# Shaping a minibinder against the mitomycin resistance protein

A tryptophan, the second of an adjacent pair, offers its broad indole ring at one binding site on the mitomycin resistance protein. Around the pair lie prolines, a cysteine and several charged side chains. Here we follow a 94-residue minibinder as its side chains are replaced against that surface.

The target sequence: MSSPDRRDDTTGQTDLLELANVGPAVARHLARVGITRTGQLAGLDPVELYDRLCALDGRRYDPCLLDTFMSAVEQADGGPARPWWDYTAGRKRLLSERVR

The starting binder: SKEIRELFWSLYEGVDSEDFLDGVNEEEIKRIQDAFYREIKDIPGDVEEIARVLRRFVRRHPEVKNEEILARLVLKILYIKYGEEELKEIIKRL

Predicted structure:
């Protein structure tokens, strides 16, 4: 059997790859937390997705990956296609508001 | 080229580090991020094409070669988008 896990793999041209910031690596991460199509992202909490991925692998991923998930969810909600580094300030501001 | 390939190999082991942007010139970081994003945003995963783009980008932006933080930034962008296996293949083709 030479086929990869095709339903959760980028080999089959998933519509996730059309999202800004989402290449093969981000698509694989999303598949591991149950997301294989853009419509599944709509209305989701990107922090929960990130936490789920980290728990699954027993490690903390680079927070830029969380910024990428934030971008992906926003795009699925009809928002803009912006690079992931545009989301870093918003993430940090949210954390700052919690501690004020 | 051999010089560019060796540069990116030397930085490869630290590519998943969280702390590469501490204390950097934010305006220069933003400029390089946006310029490189424009070059690669529509390339889904063709490592040969990405390697050609990266070589051209470094030639046009020599600061990437001369400032470690900018080289790490470009490498990080590729790592996040394409992943570890594709990044290895991209570097091999430089």
């Amino acid at each position: 059997m030479s086929s990869p896990d095709r339903r959760d793999d980028t080999t089959g041209q998933t519509d996730l790859l059309e999202l800004a910031n989402v290449g093969p690596a981000v698509a694989r991460h999303l598949a591991r937390v149950g997301i294989t199509r853009t419509g599944q992202l709509a209305g989701l909490d990107p922090v929960e997705l990130y936490d789920r991925l980290c728990a699954l692998d027993g490690r903390r991923y680079d927070p830029c990956l969380l910024d990428t998930f934030m971008s992906a969810v926003e795009q699925a909600d009809g928002g803009p296609a912006r690079p992931w580094w545009d989301y870093t300030a918003g993430r940090k501001r949210l954390l700052s508001e919690r501690v004020r | 080229s051999k010089e560019i390939r060796e540069l990116f190999w030397s930085l490869y082991e630290g590519v998943d580090s969280e702390d590469f942007l501490d204390g950097v010139n934010e305006e220069e970081i933003k400029r390089i991020q946006d310029a490189f994003y424009r070059e690669i945003k529509d390339i889904p995963g063709d490592v040969e094409e990405i390697a050609r783009v990266l070589r051209r980008f470094v030639r046009r932006h020599p600061e990437v070669k001369n400032e470690e933080i900018l080289a790490r930034l470009v490498l990080k962008i590729l790592y996040i988008k394409y992943g570890e296996e594709e990044l290895k293949e991209i570097i091999k083709r430089l």

Every structure and outcome here is computed, and none is measured in an assay.

That tryptophan is the target's Trp85, next to Trp84. The starting binder meets the pair with its second and fifth helices, and forms salt bridges to the target's Arg28, Arg59, Asp62 and Asp86. Each mutant is built on the best design so far, called the baseline, and compared with it. Replacements always refer to the binder.

## 1. Y82I

Versus the baseline, the Y82I mutant is probably the weaker binder. The binder's Tyr82, in helix 5, only grazes the target's Pro24, Ala25 and Arg28. With isoleucine there, the complex cannot be modelled reliably. Such light contact explains little, though the shorter, branched side chain may suit this helix or its surroundings less well than the ring does.

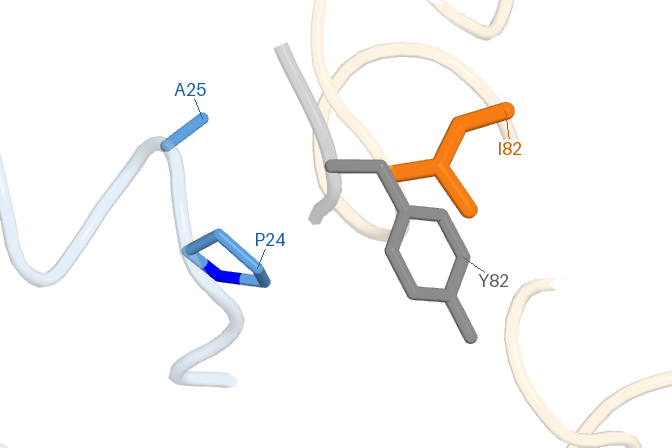
Y82I beside the target's Pro24 and Ala25, with the old side chain in gray, the new one in orange and target residues in blue. Only one of the repeated predictions is pictured each time, with dashes for its possible hydrogen bonds; a bond that most other predictions lack is treated as absent in the text.

## 2. Y37L and E86D

If Y37L and E86D are made together, binding is likely to be much poorer. In the baseline, Tyr37 of helix 2 rests against the target's Pro83 and Trp85, while Glu86 of helix 6 forms a salt bridge with the target's Arg28. The mutant has no dependable placement. Leucine gives up a flat aromatic face and aspartate shortens the reach of the charge, so either replacement could be responsible.

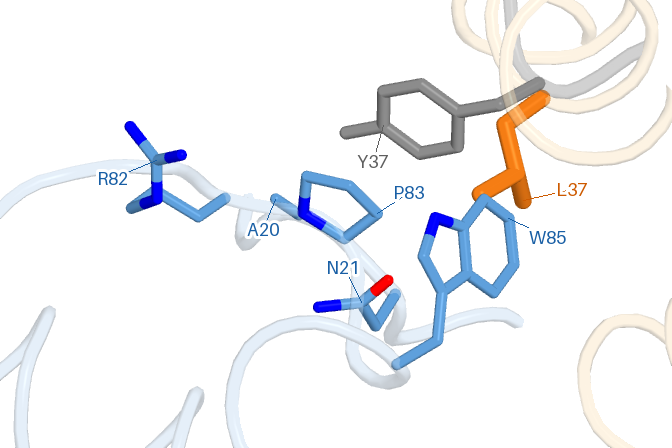
Y37L, with the mutant laid onto the earlier design's pose, near the target's Asn21, Pro83 and Trp85.

## 3. K76N

Predicted binding after K76N is far worse than that of the baseline. Lys76, in helix 5, lies against the target's Asp62 and pairs with its carboxylate. Asparagine is shorter and neutral, and the mutant's position on the target becomes uncertain. Since this replacement comes alone, it suggests that a long, positively charged side chain is valuable here.

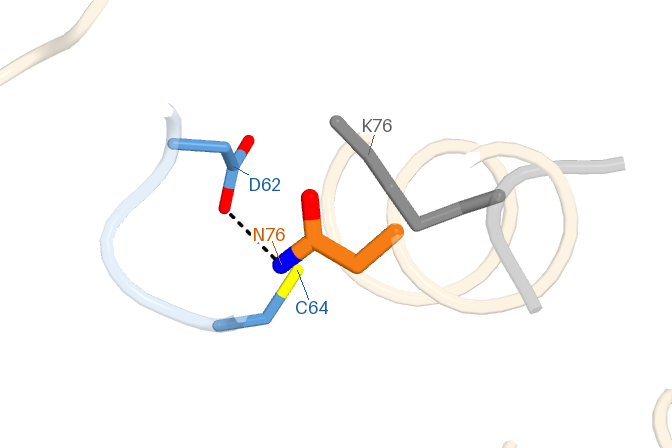
K76N beside the target's Asp62 and Cys64.

## 4. K76H and I80F

Against the baseline, K76H with I80F is predicted to make a poorer binder. Histidine is mostly uncharged at neutral pH, a doubtful substitute for the lysine paired with the target's Asp62. One helical turn along, phenylalanine puts a large ring where Ile80 sits against the target's Cys64 and Trp84. No trustworthy arrangement emerges, and lost charge cannot be separated from possible crowding.

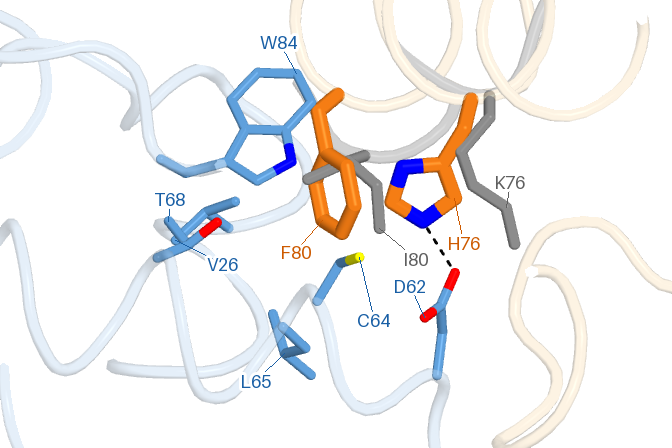
I80F and K76H among the target's Asp62, Cys64, Leu65 and Trp84.

## 5. I77Q

The I77Q mutant comes out at about parity in predicted affinity. Ile77, in helix 5, leans on the target's Trp85, and glutamine does the same, perhaps using its methylene groups. Elsewhere, the salt bridge from the binder's Lys30 to the target's Asp86 disappears at no apparent net cost. The position can evidently accept a polar tip, but with nothing gained, the baseline keeps isoleucine.

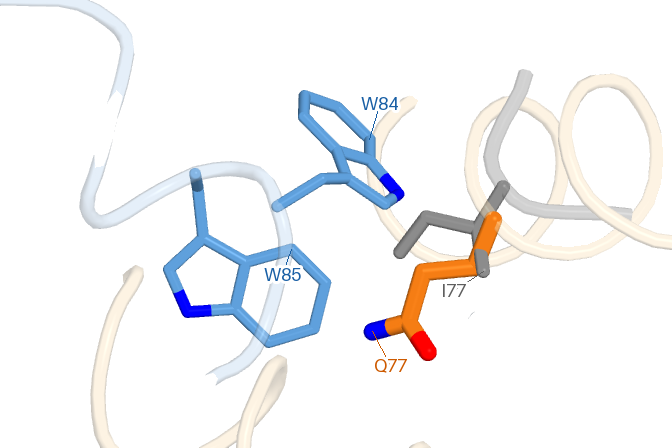
I77Q next to the target's Trp84 and Trp85.

## 6. Q33D

Versus the baseline, the Q33D mutant is probably a much weaker binder. Gln33, in helix 2, lies against the target's Trp85, and with aspartate the binder finds no convincing way to dock. A plausible reason is that aspartate offers little nonpolar surface, and its charge is costly to shield from water beside an indole ring.

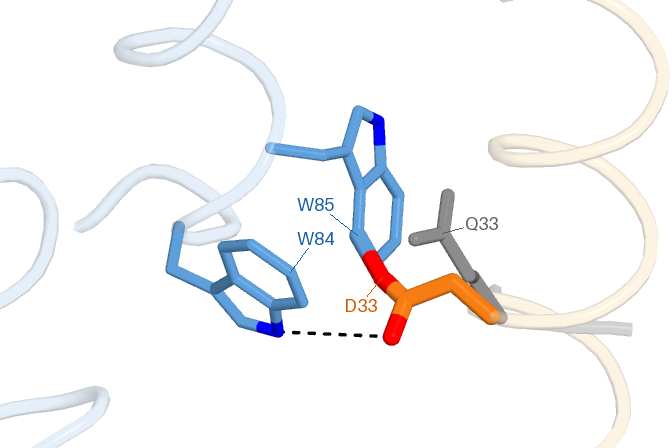
Q33D next to the target's Trp84 and Trp85.

## 7. E18D and Q33L

If E18D and Q33L are made, binding is likely to be better. The binder's loop residue 18 touches the target's Pro63 as either glutamate or aspartate, and residue 33 stays against the target's Trp85. The partners are thus unchanged, but leucine gives the indole a wholly nonpolar neighbour. That would fit the poor showing of aspartate at 33, although neither replacement can take the credit alone. Both are carried into the new baseline.

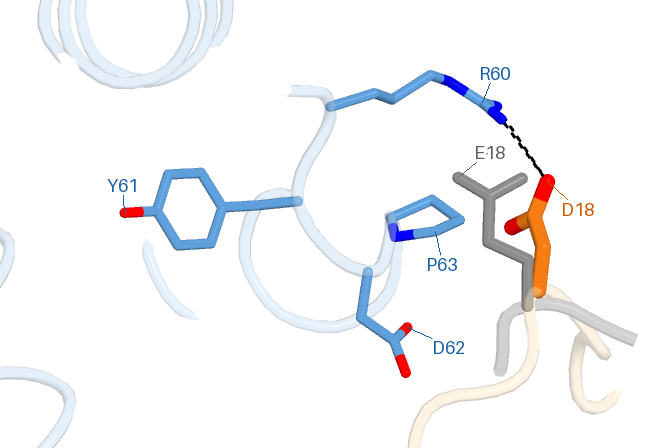
E18D near the target's Tyr61, Asp62 and Pro63.

## 8. L33F and D34E

Predicted binding after L33F and D34E is worse than that of the baseline. Phe33 spreads over the target's Pro83, Trp84 and Trp85, where leucine touches only Trp85. Its neighbour Asp34 donates its place to a glutamate with no lasting contact, ending both a hydrogen bond to the target's Trp85 and a close approach to the like-charged Asp86.

The binder also shifts. Its Asp18, Ile29 and Lys76 gain contacts with the target's Arg91, Trp85 and Cys64 respectively, but Tyr37 leaves the target's Pro83 and Trp85, and the Lys30 salt bridge breaks. The larger ring may be displacing its neighbours, though either replacement could drive the decline.

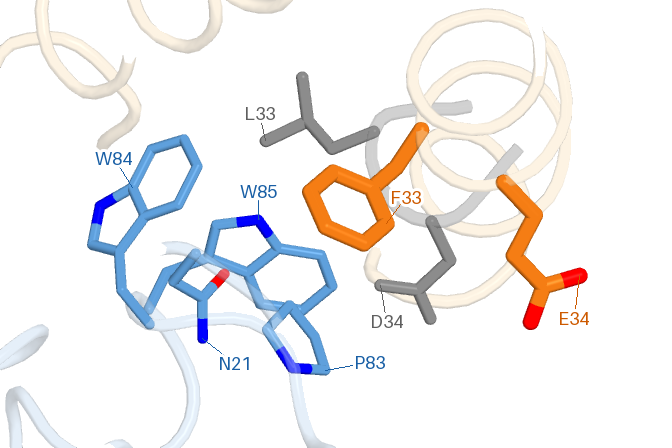
L33F and D34E near the target's Pro83, Trp84 and Trp85.

## 9. I77L

Against the baseline, I77L is predicted to leave a poorer binder. In the current baseline, Ile77 reaches both Trp84 and Trp85 of the target, whereas leucine keeps only Trp85. The two side chains are equally large but branch at different carbons. Given that glutamine is tolerated in the starting design, shape seems a better explanation here than hydrophobicity.

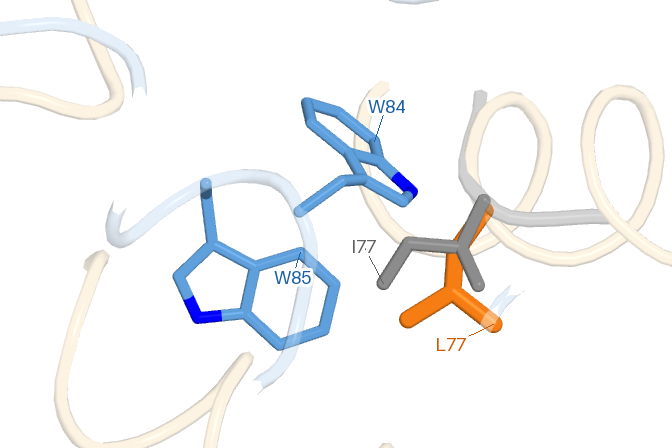
I77L against the target's Trp84 and Trp85.

## 10. D34V

The D34V mutant brings a loss in predicted affinity. Valine cannot make Asp34's hydrogen bond to the target's Trp85, and finds no stable partner of its own. Removing the negative charge near the target's Asp86 is apparently not enough to compensate.

Other contacts rearrange too. The binder's Tyr37 trades the target's Pro83 for a hydrogen bond to the Asn21 backbone, Asp16 takes over from Lys76 in nestling against the target's Asp62, and Asp18 pairs with its Arg91. The lost hydrogen bond may therefore be only part of the cause.

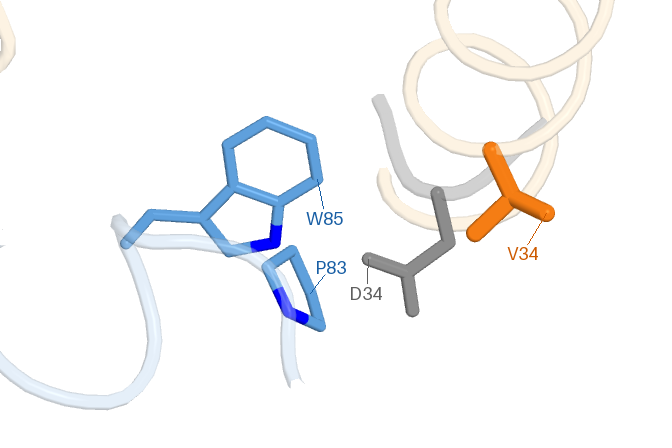
D34V near the target's Pro83 and Trp85.

## 11. Y37G

Versus the baseline, the Y37G mutant is probably the weaker binder. Tyr37 covers the target's Ala20, Pro83 and Trp85, and glycine has no side chain to take its place. The binder's Lys76 also loses its snug fit with the target's Asp62, while Asp34 is no longer close to the target's Asp86. Aromatic rings sit well against proline and tryptophan, so lost surface is a likely cause, and glycine may also loosen the helix.

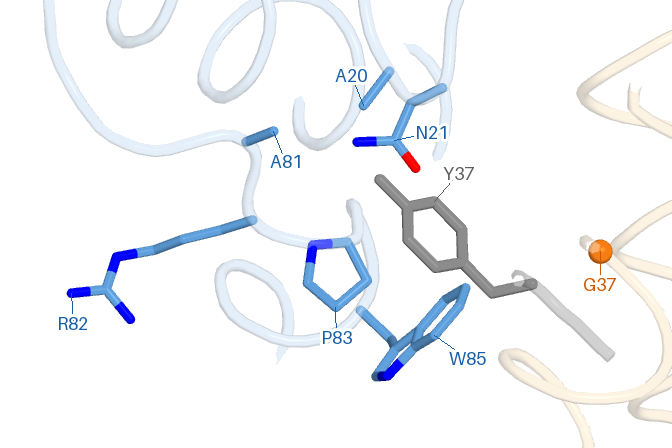
Y37G near the target's Ala20, Asn21, Pro83 and Trp85.

## 12. K81W

If K81W is made, binding is likely to be much better. Lys81, in helix 5, holds the target only through a backbone-to-backbone hydrogen bond with Ala25. Tryptophan keeps that bond and lays its ring along the target's Asn21, Val22, Gly23 and Pro24. Glycine leaves the backbone exposed and proline adds a nonpolar edge, which plausibly makes this stretch a good seat for a flat indole.

The binder moves as well. Its Asp18 pairs with the target's Arg91, Ile29 meets Trp85 and Tyr79 meets Asp62. The Lys30 salt bridge goes, as do the contacts of Leu33 and Asp34 with the target's Trp85. This mutant becomes the baseline.

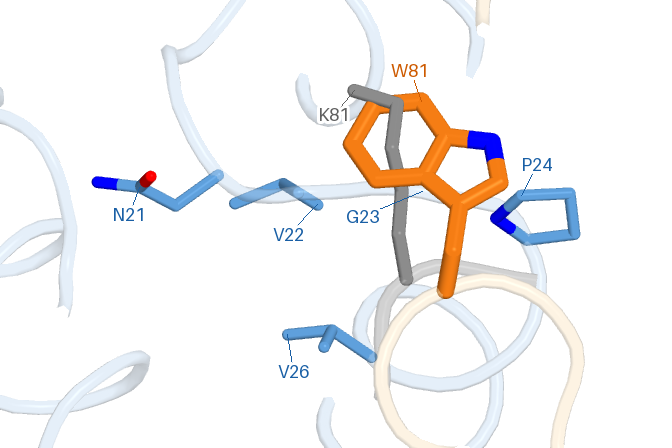
K81W along the target's Asn21, Val22, Gly23 and Pro24.

## 13. L21F and W81K

Predicted binding after L21F and W81K is far worse than that of the baseline. The binder's loop residue Leu21 touches the target's Trp85, and phenylalanine extends that contact to Cys64 and Trp84. Lys81 retains the backbone bond to the target's Ala25 but uncovers the stretch from Asn21 to Pro24.

The binder's Asp22 and Lys30 gain salt bridges to the target's Lys92 and Asp86, and its Val24 replaces Ile29 against Trp85, yet these do not make up the difference. Losing Trp81 is the likely cause, given its effect alone in the previous mutant, while the contribution of L21F remains unknown.

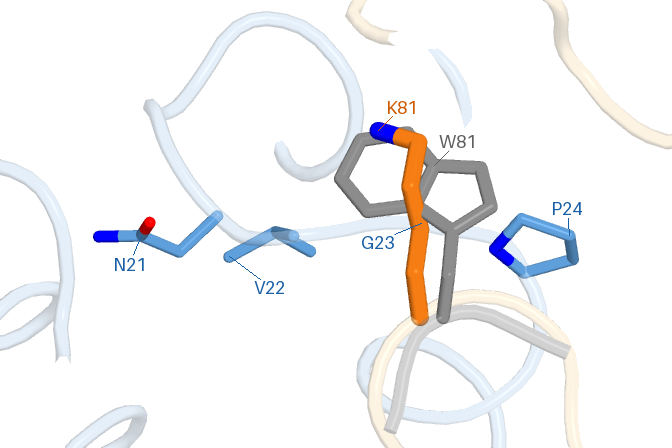
W81K beside the target's Asn21, Val22, Gly23 and Pro24.

## 14. I80L

Against the baseline, I80L is predicted to give a better binder. At this stage Ile80 touches only the target's Trp84, while leucine reaches Cys64 as well. The binder's Leu33 also returns to the target's Trp85, although Tyr79 lets go of Asp62. Branching farther from the backbone seems to fit this nonpolar spot better, and Leu80 joins the baseline.

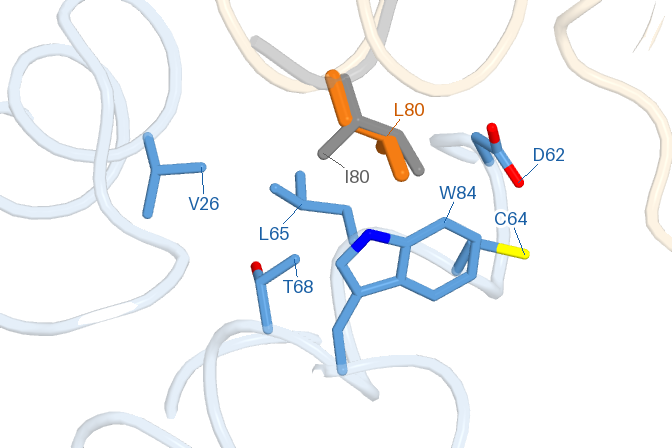
I80L among the target's Val26, Cys64, Leu65 and Trp84.

## 15. D34S and N66S

The D34S and N66S mutant shows a loss in predicted affinity. Neither Asp34 in helix 2 nor Asn66 in helix 4 holds a persistent contact with the target in this baseline, and neither serine makes one. The only change is that the binder's Tyr79 regains the target's Asp62. The contacts do not explain this result.

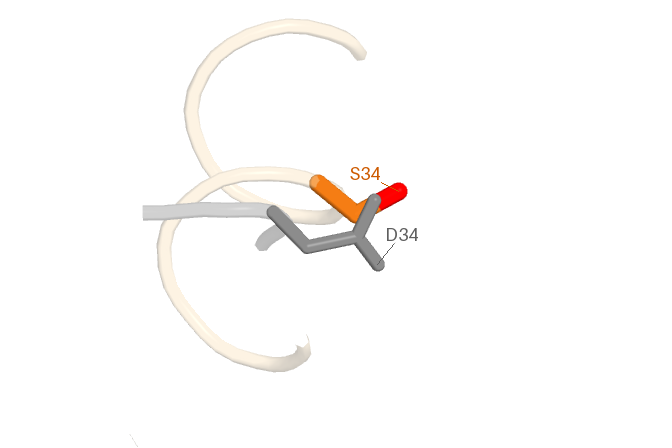
D34S, with no target residue close enough to be drawn.

## 16. L80H

Versus the baseline, the L80H mutant is probably the weaker binder. Histidine touches the target's Cys64 and Trp84 just as leucine does, and the binder's Lys76 adds a contact with Cys64. Keeping the same partners is not sufficient: the polar, rigid imidazole probably suits them less well than a hydrocarbon side chain. Leucine stays.

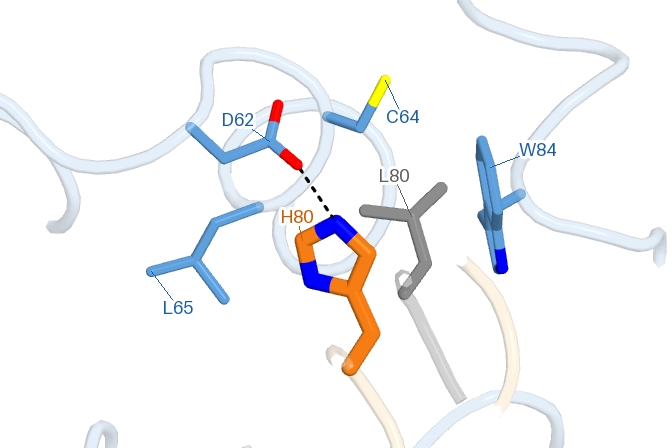
L80H among the target's Asp62, Cys64, Leu65 and Trp84.

## What the target wants

The best design is the baseline from mutant 14, carrying E18D, Q33L, I80L and K81W. Its interface is modelled with confidence, and it is predicted to bind far better than the starting design.

The final binder: SKEIRELFWSLYEGVDSDDFLDGVNEEEIKRILDAFYREIKDIPGDVEEIARVLRRFVRRHPEVKNEEILARLVLKILYLWYGEEELKEIIKRL

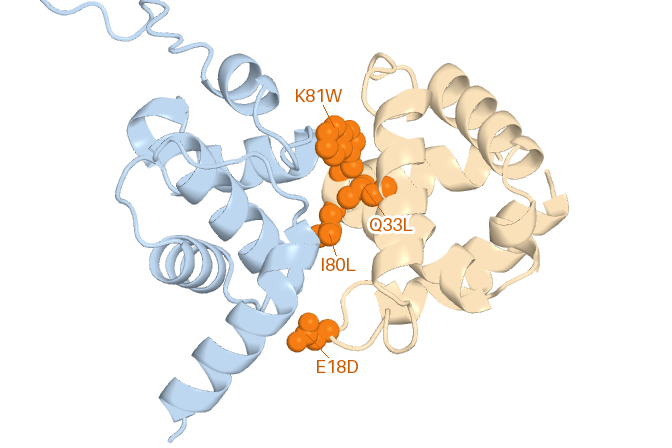
The whole final complex, with the target in pale blue, the binder in pale orange and the side chains that differ from the start as orange spheres.

The predictions favor an interface anchored by helix 5. They call for tryptophan at binder position 81 to cover the target's Asn21 to Pro24, leucine at 80 against Cys64 and Trp84, and lysine at 76 to pair with Asp62. Tyrosine is preferred to isoleucine at 82, where the final model shows a hydrogen bond to the target's Arg28 involving backbone.

On helix 2, they favor nonpolar surface against the target's Trp85, supplied by Ile29, Leu33 and the chain of Lys30. Tyr37 is worth keeping, and ends up hydrogen bonded to the target's Asn21. In the binder's loop, Asp16 lies against the target's Asp62, and Asp18 meets Pro63 and Arg91, though its own benefit is never isolated.

The predictions argue against aspartate at 33, glycine at 37, asparagine at 76, leucine at 77 and histidine at 80. They also advise caution at Asp34, since every mutant that replaces it fares worse, even after its hydrogen bond is gone. Extra contacts alone are a poor guide on this target, which appears to reward side chains whose shape and polarity match the patch beneath them.